Designing a minibinder against a DUF4920 domain-containing protein

This site on a DUF4920 domain-containing protein posed a mixed chemical problem. Its strands and loops presented backbone groups able to hydrogen-bond, along with aromatic and aliphatic side chains scattered among charged ones. A binder has to cover the greasy parts of such a surface without burying polar groups and leaving them unpaired.

Target sequence: MRKLFYIGISALLLTACQQKEVKNEQAVVAEEAVYESFGATISDDQAAPVAELIAMPGDSAYTKVRGTIVEVCQAKGCWMKLDLGNNETMRVTFKDYGFFVPKDAKGREVVIEGVALKSLTPVEELQHYAKDAGKTAEEIAAIIEPVQELSFEAVGVLMR

Starting minibinder, 84 residues: QSFAKRYLMPKPKFVEIAGIDIRISVYRIELPDGRILFEARAYEVGSDEILLSLFGPPESDDYEKVRDELQEKMVEVLKKVLEQ

Modelled complex:
Amino acid sequence: MRKLFYIGISALLLTACQQKEVKNEQAVVAEEAVYESFGATISDDQAAPVAELIAMPGDSAYTKVRGTIVEVCQAKGCWMKLDLGNNETMRVTFKDYGFFVPKDAKGREVVIEGVALKSLTPVEELQHYAKDAGKTAEEIAAIIEPVQELSFEAVGVLMR
Amino acid sequence: QSFAKRYLMPKPKFVEIAGIDIRISVYRIELPDGRILFEARAYEVGSDEILLSLFGPPESDDYEKVRDELQEKMVEVLKKVLEQ
Repeated sequence: MRKLFYIGISALLLTACQQKEVKNEQAVVAEEAVYESFGATISDDQAAPVAELIAMPGDSAYTKVRGTIVEVCQAKGCWMKLDLGNNETMRVTFKDYGFFVPKDAKGREVVIEGVALKSLTPVEELQHYAKDAGKTAEEIAAIIEPVQELSFEAVGVLMR
Repeated sequence: QSFAKRYLMPKPKFVEIAGIDIRISVYRIELPDGRILFEARAYEVGSDEILLSLFGPPESDDYEKVRDELQEKMVEVLKKVLEQ
């Protein structure tokens, strides 16, 4: 009984350790293979779908969201756009441009943490921009609604 | 829904970086609770497409100083990004 118990416990413990090591190795490899990290260290827990920001009640929030990259800055990866659905995107910038993302990251899933901002540009301001950009009087007069924007300044990014 | 309002500040900055003529405009962003944020946007002259955007420091009473400093920081970032 003591030899069988040691062999059984040692084999079970070794099997459990091997399963834990294989599980821990797969978990470690899976976490490394699941996410690359950029900027500040963040986790993926409680990340909401990015599209939920469209209906957020306030103008701004510190929050964590997940989404899919649809565009990356081809100069140095200094911004990206996440899919909001309905052919809409959210521009994501990185705090102080202290870090960048890979230029080939289109299609990858991300978790981002930082400040979301909902803003609008009033009609009068849009008409001013159009005039400064050399638009015709007809084009300027066609601007009759404010433009709403959703943007995000990330302090950290997880990417897979 | 609640929205911050974006207003163009006077005196955009014009620079040439990496052969690109760039306009750097600064926006004052008014939150519904009265807080003020600042954002610089860089555009290629003649384009509506944002090349880069950069948020400024927390609210300050010296809006013109914040604008000028944010434009200079945008120039530094544009050089970092475009001059390769």

All the structures and binding outcomes here came from computation, and none was measured. At each step a script applied several mutations together to the current lead, meaning the best design so far. Mutations always refer to the binder.

1. The first step combined Y7K, L8F, D48M and V81F. Binder Y7 lay against target P122 and E125, L8 against target Y129, and V81 against target C78, while D48 had no consistent partner. Predicted affinity was much lower, and the starting design remained the current lead. M48 reached target Y129 and K135, and F81 added target A75 and K76, but K7 only grazed the target. The backbone hydrogen bond from binder L51 to target W79 also disappeared. Losing the Y7 ring, or displacing neighbours with a bulky F81, may have outweighed the added contacts.

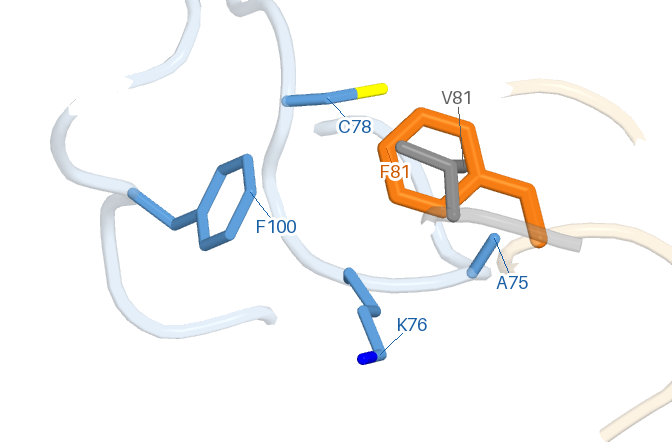
V81F is shown near target A75, K76, C78 and F100, with the old side chain gray, the new one orange and target residues blue. Throughout, dashed lines are the polar contacts of just the one model drawn; only those that persist from model to model count as bonds in the text.

2. Next came P32N, S53A, K80M and V81I. Binder P32 touched target D59, S53 made a backbone hydrogen bond to target Y97, and V81 met target C78. Binder K80 hydrogen-bonded with target K76 and Y97 and leaned on F100. The modelled interaction got much stronger, and all four mutations were carried forward. I81, on the binder's helix, contacted target K76, C78, Y97 and F100, and N32 added a backbone hydrogen bond to target D59. A53 kept its backbone bond, while M80 retained only the contact with target F100. Isoleucine plausibly filled this largely hydrophobic patch better than valine, although its contribution was not isolated.

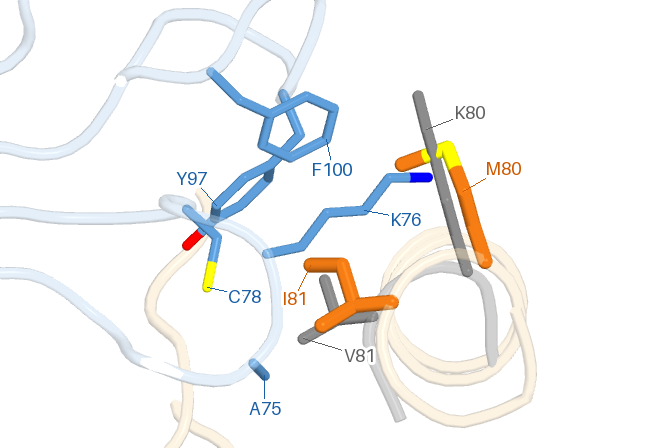
V81I and K80M are shown with target A75, K76, C78, Y97 and F100.

3. This step tried A4G, Y27H, L54F and V77I. Binder A4 paired its backbone with target K118 and L120 and nestled against D59 and S119. Binder L54 and V77 both touched target Y97, and Y27 made no lasting contact. Predicted affinity decreased, so the current lead stayed. G4 preserved the backbone pairing but lost the packing, F54 and I77 still met target Y97, and H27 found no partner. Glycine removes a methyl group and makes a strand more flexible, which may explain part of the loss.

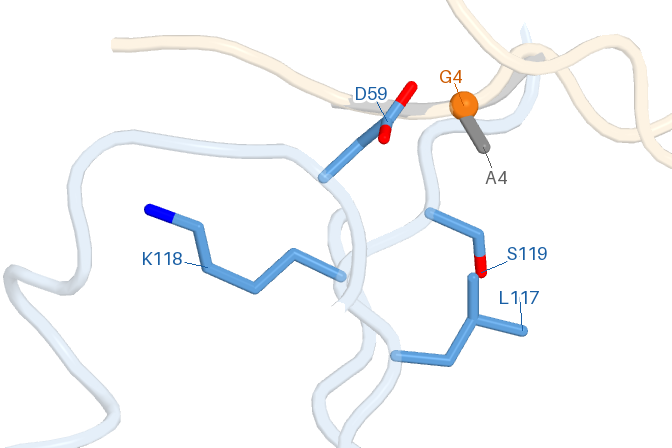
A4G is shown beside target D59, L117, K118 and S119.

4. L31F, V77I and L82Y went in together. Binder L31 rested on target D59 and V77 on target Y97, whereas L82 had no regular contact. The variant outperformed the current lead in silico and replaced it. F31 extended across target D59, S60 and L117, Y82 reached target A75, and I77 stayed on target Y97. Binder R35 also gained a hydrogen bond to target S60, though M80 loosened from target F100. Wider coverage by the two new rings is a reasonable explanation, but the credit belongs to the set.

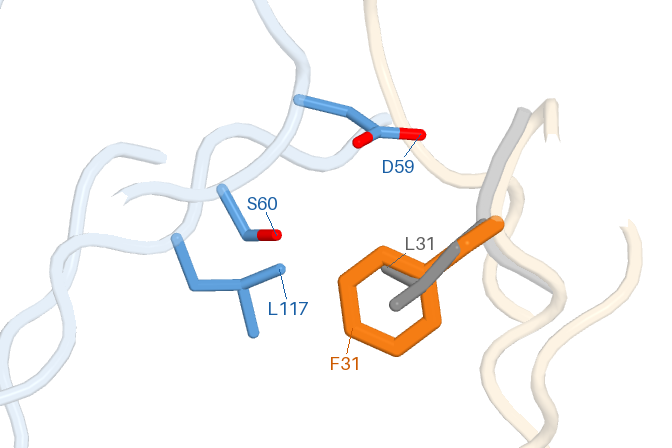
L31F is shown with target D59, S60 and L117.

5. The next mutations were L8W, I29Y, F31Y and I50E. Binder L8 touched target Y129 and made a backbone hydrogen bond to it. I29 met target L117, F31 covered target D59, S60 and L117, and I50 lay along target R91. The set was predicted to be strongly deleterious and was dropped. E50 formed a salt bridge with target R91, W8 added target E125, and Y29 added target S119. However, Y31 lost target S60, and the hydrogen bonds from binder Q1 to target K118 and binder R6 to target S119 vanished. The larger rings may have disturbed the seating of the binder's first strand.

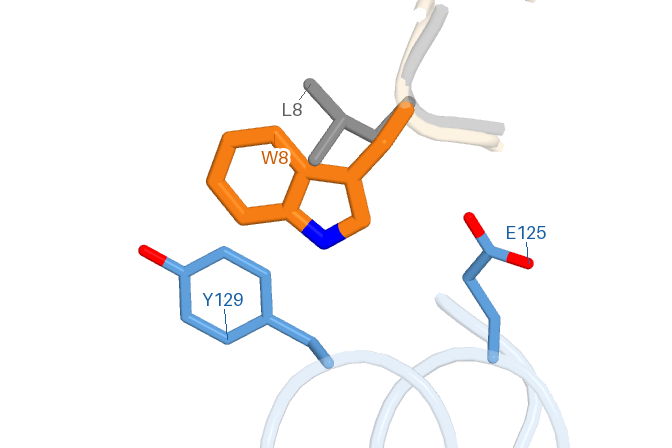
L8W is shown next to target E125 and Y129.

6. This step introduced R6Y, R41S, I81V and Y82Q. Binder R6 hydrogen-bonded to target S119 and paired with the L120 backbone, and binder R41 formed a salt bridge with target E149. I81 occupied the patch around target C78, with Y82 against target A75. Predicted affinity decreased sharply, and nothing was kept. The variant could not be placed reliably on the target, so its contacts were unknown. Removing both arginines while trimming the helix's hydrophobic surface probably weakened separate parts of the interface at once.

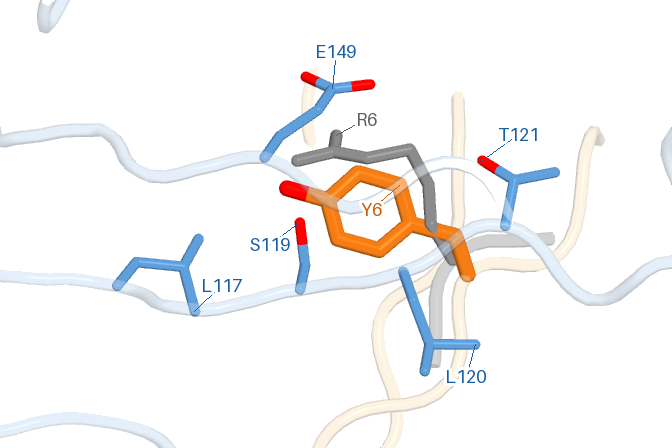
R6Y is shown with the variant laid onto the earlier design's pose, near target L117, S119, L120, T121 and E149.

7. A4I, N32S and L52I followed. Binder A4 sat against target D59 and S119 while pairing with K118 and L120. N32 hydrogen-bonded to target D59, and L52 touched target C78 and Y97. The modelled interaction got much weaker, leaving the current lead in place. S32 and I52 kept their predecessors' contacts, but I4 and R6 both lost backbone pairing with target L120, and binder Y7 came away from target P122 and E125. This suggests that a branched side chain at position 4 was too large to let the strands lie together.

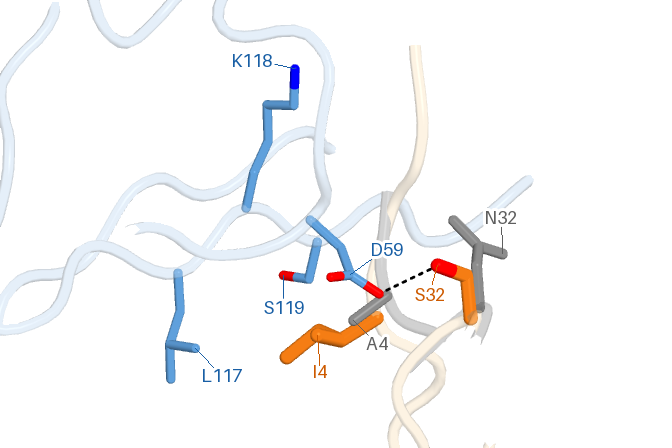
A4I and N32S are shown with target D59, L117, K118 and S119.

8. Here the mutations were F3I, A4G and L52E. Binder F3 spanned target K118, S119, L120 and Q148, A4 paired with target K118 and L120, and L52 contacted target C78 and Y97. This variant underperformed in silico by a wide margin and was discarded. I3 and G4 both lost their hold on target K118. E52 hydrogen-bonded to target Y97 but left C78. A looser strand and a carboxylate in a hydrophobic spot were both plausible costs.

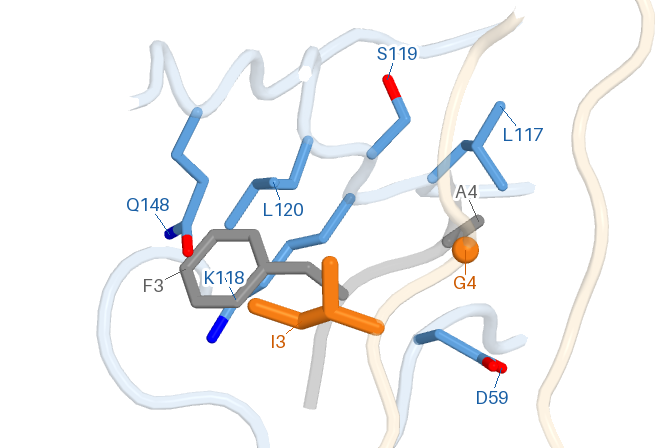
F3I and A4G are shown among target D59, L117, K118, S119, L120 and Q148.

9. The next step made F3W, R6S and I29F. Binder F3 lay over target K118 to L120 and Q148, R6 bonded to target S119 and L120, and I29 touched target L117. Predicted affinity was far lower, so the current lead was unchanged. W3 kept the same partners and F29 added target S119, while S6 retained only the backbone pairing. Binder R41 also ended up near the like-charged target R91. That repulsion and the missing R6 side chain may have contributed, though the contacts only partly explain so large a drop.

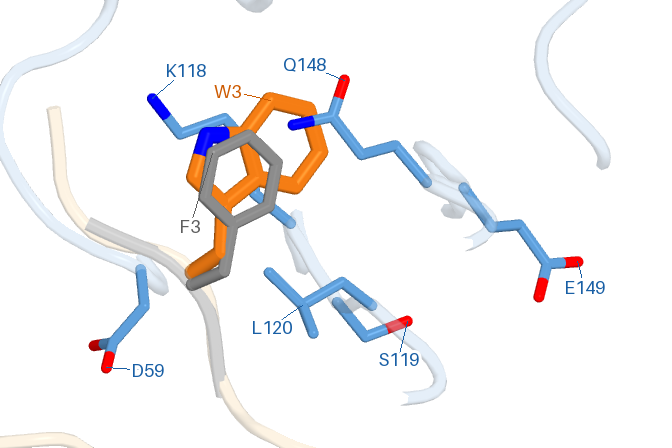
F3W is shown with target D59, K118, S119, L120, Q148 and E149.

10. A4V, F31M and L52P were tried next. Binder A4 adjoined target D59 and S119, F31 lay across target D59, S60 and L117, and L52 met target C78 and Y97. The combination was predicted to be highly deleterious and went no further. V4 kept its backbone pairing and added target L117, which binder I29 lost. M31 held only target L117, and P52 only target Y97. Proline lacks a backbone NH and suits strands poorly, so distortion there may have compounded the loss of the F31 ring.

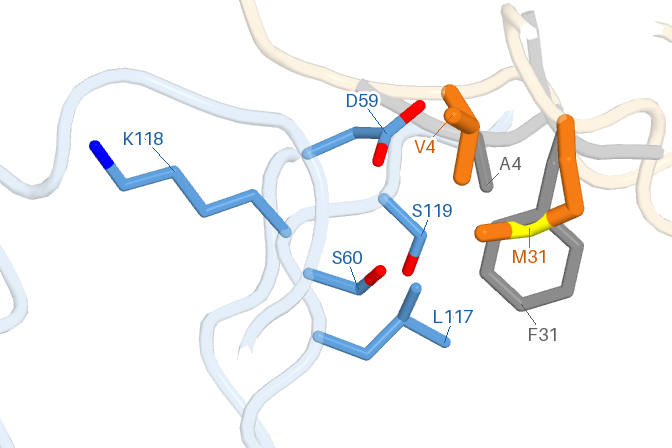
A4V and F31M are shown near target D59, S60, L117, K118 and S119.

11. This step combined L8V, F31Y, F55V and M80Y. Binder L8 engaged target Y129, F31 covered target D59, S60 and L117, and F55 touched target L117 and E153. M80 only brushed target K76, Y97 and F100. The set was predicted to be roughly neutral, and the current lead was retained. V8 contacted target E125, H128 and Y129, Y31 kept the partners of F31, and Y80 settled against target K76 and F100. V55 lost target L117. Either these positions were tolerant or gains offset losses. The result also suggests that F31Y alone did not account for step 5.

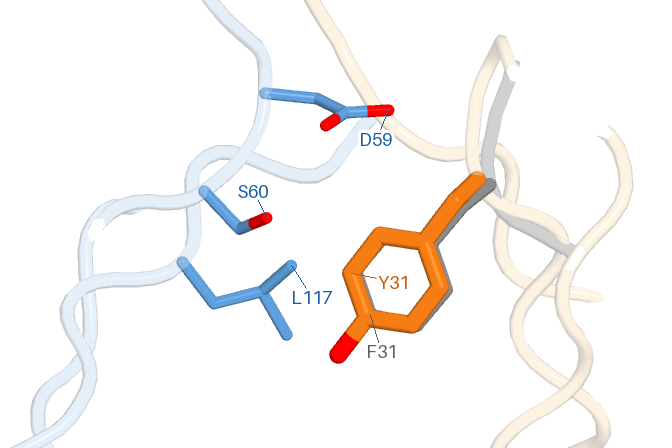
F31Y is shown beside target D59, S60 and L117.

12. Then came F3L, R6A, L8W and L52F. Binder F3 and R6 engaged the target strand around S119, L8 met target Y129, and L52 sat against target C78 and Y97. The modelled interaction got far weaker, and the mutations were dropped. L3 and F52 kept the same partners, and W8 gained contacts that included a hydrogen bond to target D132. A6 could not make the side-chain bond to target S119, and binder A53 and I81 both lost target Y97. The bulkier F52 may have crowded those neighbours away.

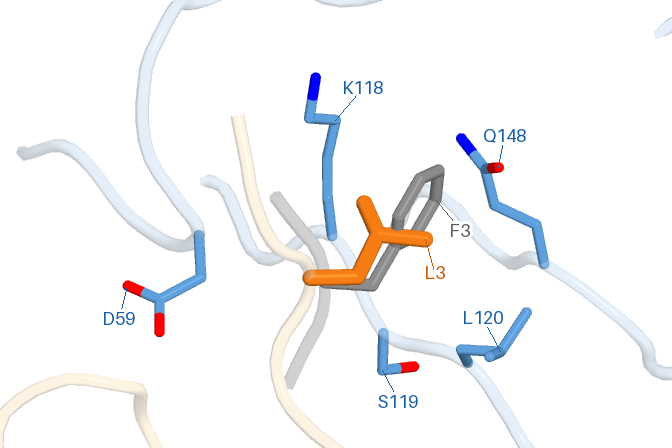
F3L is shown with target D59, K118, S119, L120 and Q148.

13. Q1Y, A53L and I81D were applied together. Binder Q1 touched target A55 and hydrogen-bonded to K118, A53 made a backbone bond to target Y97, and I81 contacted target K76, C78, Y97 and F100. Predicted affinity decreased greatly, and the current lead stood. Y1 lost its hydrogen bond, and L53 exchanged its bond for contact with target T93. D81 made a salt bridge with target K76 and a hydrogen bond to Y97 but left C78 and F100. Binder L51, L52 and L54 all lost contacts too. The new charge pair apparently could not make up for lost hydrophobic packing and a disturbed fifth strand.

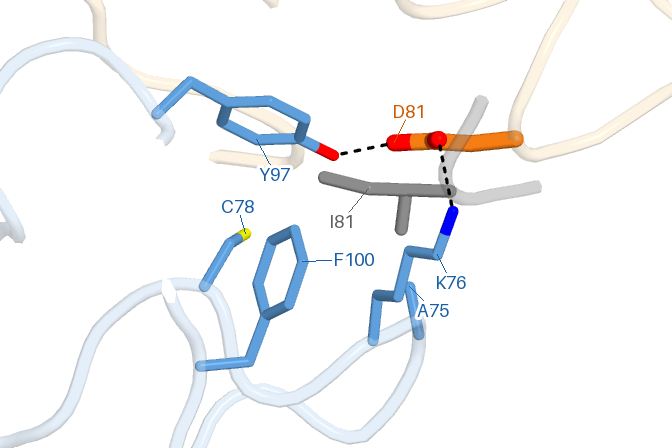
I81D is shown among target A75, K76, C78, Y97 and F100.

14. This step made F31L, R35V and R41Y. Binder F31 covered target D59, S60 and L117, R35 hydrogen-bonded to target S60, and R41 paired its charge with target E149. In silico the variant heavily underperformed the current lead and was set aside. L31 reached only target D59, V35 had no stable partner, and Y41 engaged target R91 instead of E149. Binder R6 lost its bond to target S119 and sat near the positive R91. Reduced coverage and poorer charge matching probably both mattered.

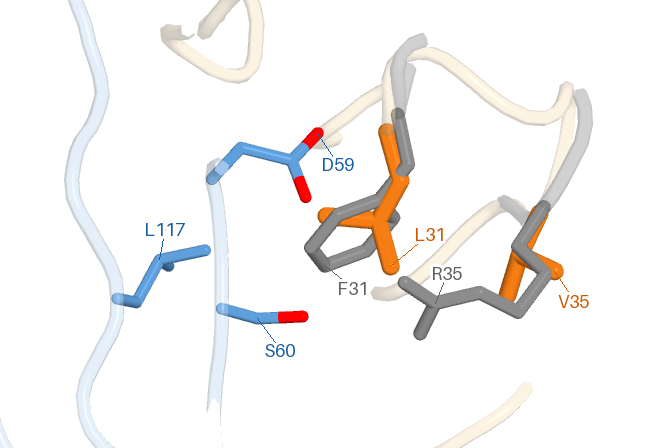
F31L and R35V are shown with target D59, S60 and L117.

15. The mutations here were F3Y, L8F, I29V and L54F. Binder F3 spanned target K118 to L120 and Q148, while L8, I29 and L54 touched target Y129, L117 and Y97, respectively. Predicted affinity was lower, and the current lead was kept. Y3 and F54 retained their partners and F8 added target T121 and E125, but V29 no longer reached the target consistently. Binder I81 also lost target Y97. The shorter side chain at 29, or crowding by F54, could have been responsible.

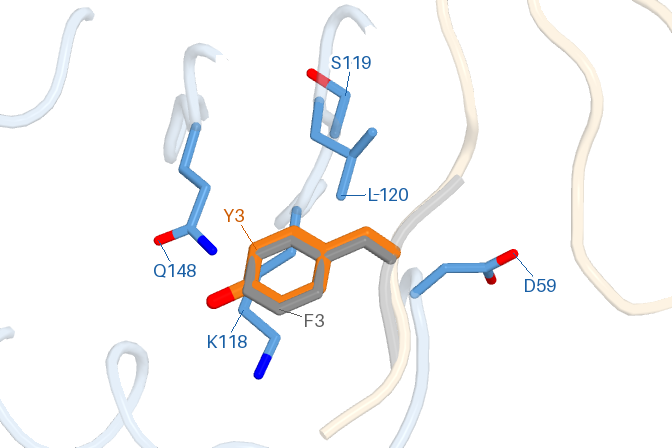
F3Y is shown near target D59, K118, S119, L120 and Q148.

The best design overall was the one from step 4, carrying L31F, P32N, S53A, V77I, K80M, V81I and L82Y. Its predicted affinity was much higher than that of the starting design, and its interface was modelled with confidence.

Final sequence: QSFAKRYLMPKPKFVEIAGIDIRISVYRIEFNDGRILFEARAYEVGSDEILLALFGPPESDDYEKVRDELQEKMVEILKMIYEQ

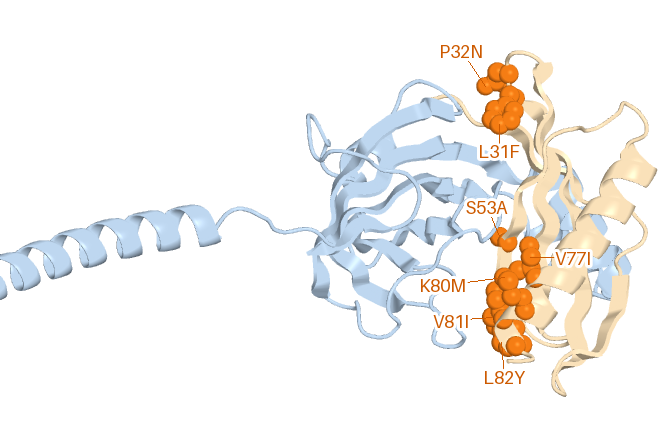
The whole final complex is shown with the target pale blue, the binder pale orange and the side chains that differ from the start as orange spheres.

Because mutations always came in groups, the preferences at single positions are inferences. The predictions favored a binder whose first strand paired with the backbone of target K118 and L120. That arrangement went with phenylalanine at binder position 3, a small alanine at 4, an arginine at 6 bonding to target S119, and tyrosine at 7. Beside it, they favored isoleucine at 29 against target L117, an aromatic ring at 31 over target D59, S60 and L117, and a hydrogen-bonding residue at 32. Arginines at 35 and 41 supplied polar links to target S60 and E149.

At the hydrophobic patch formed by target C78, Y97 and F100, the predictions favored medium-sized aliphatic side chains: leucines at binder 52 and 54 and isoleucines at 77 and 81. A small residue at 53 accompanied the backbone bond to target Y97, and tyrosine at 82 extended coverage to target A75. Binder positions 55 and 80 looked more forgiving.

The predictions disfavored every set that put glycine or a branched residue at 4, placed an aromatic ring at 8 or 29, or replaced F3, R6, R41 or L52. They also disfavored the sets with acidic residues at 50, 52 or 81, even when a new salt bridge formed. Overall, they favored keeping the backbone hydrogen bonds and close hydrophobic packing intact over adding contacts at the edge of the site.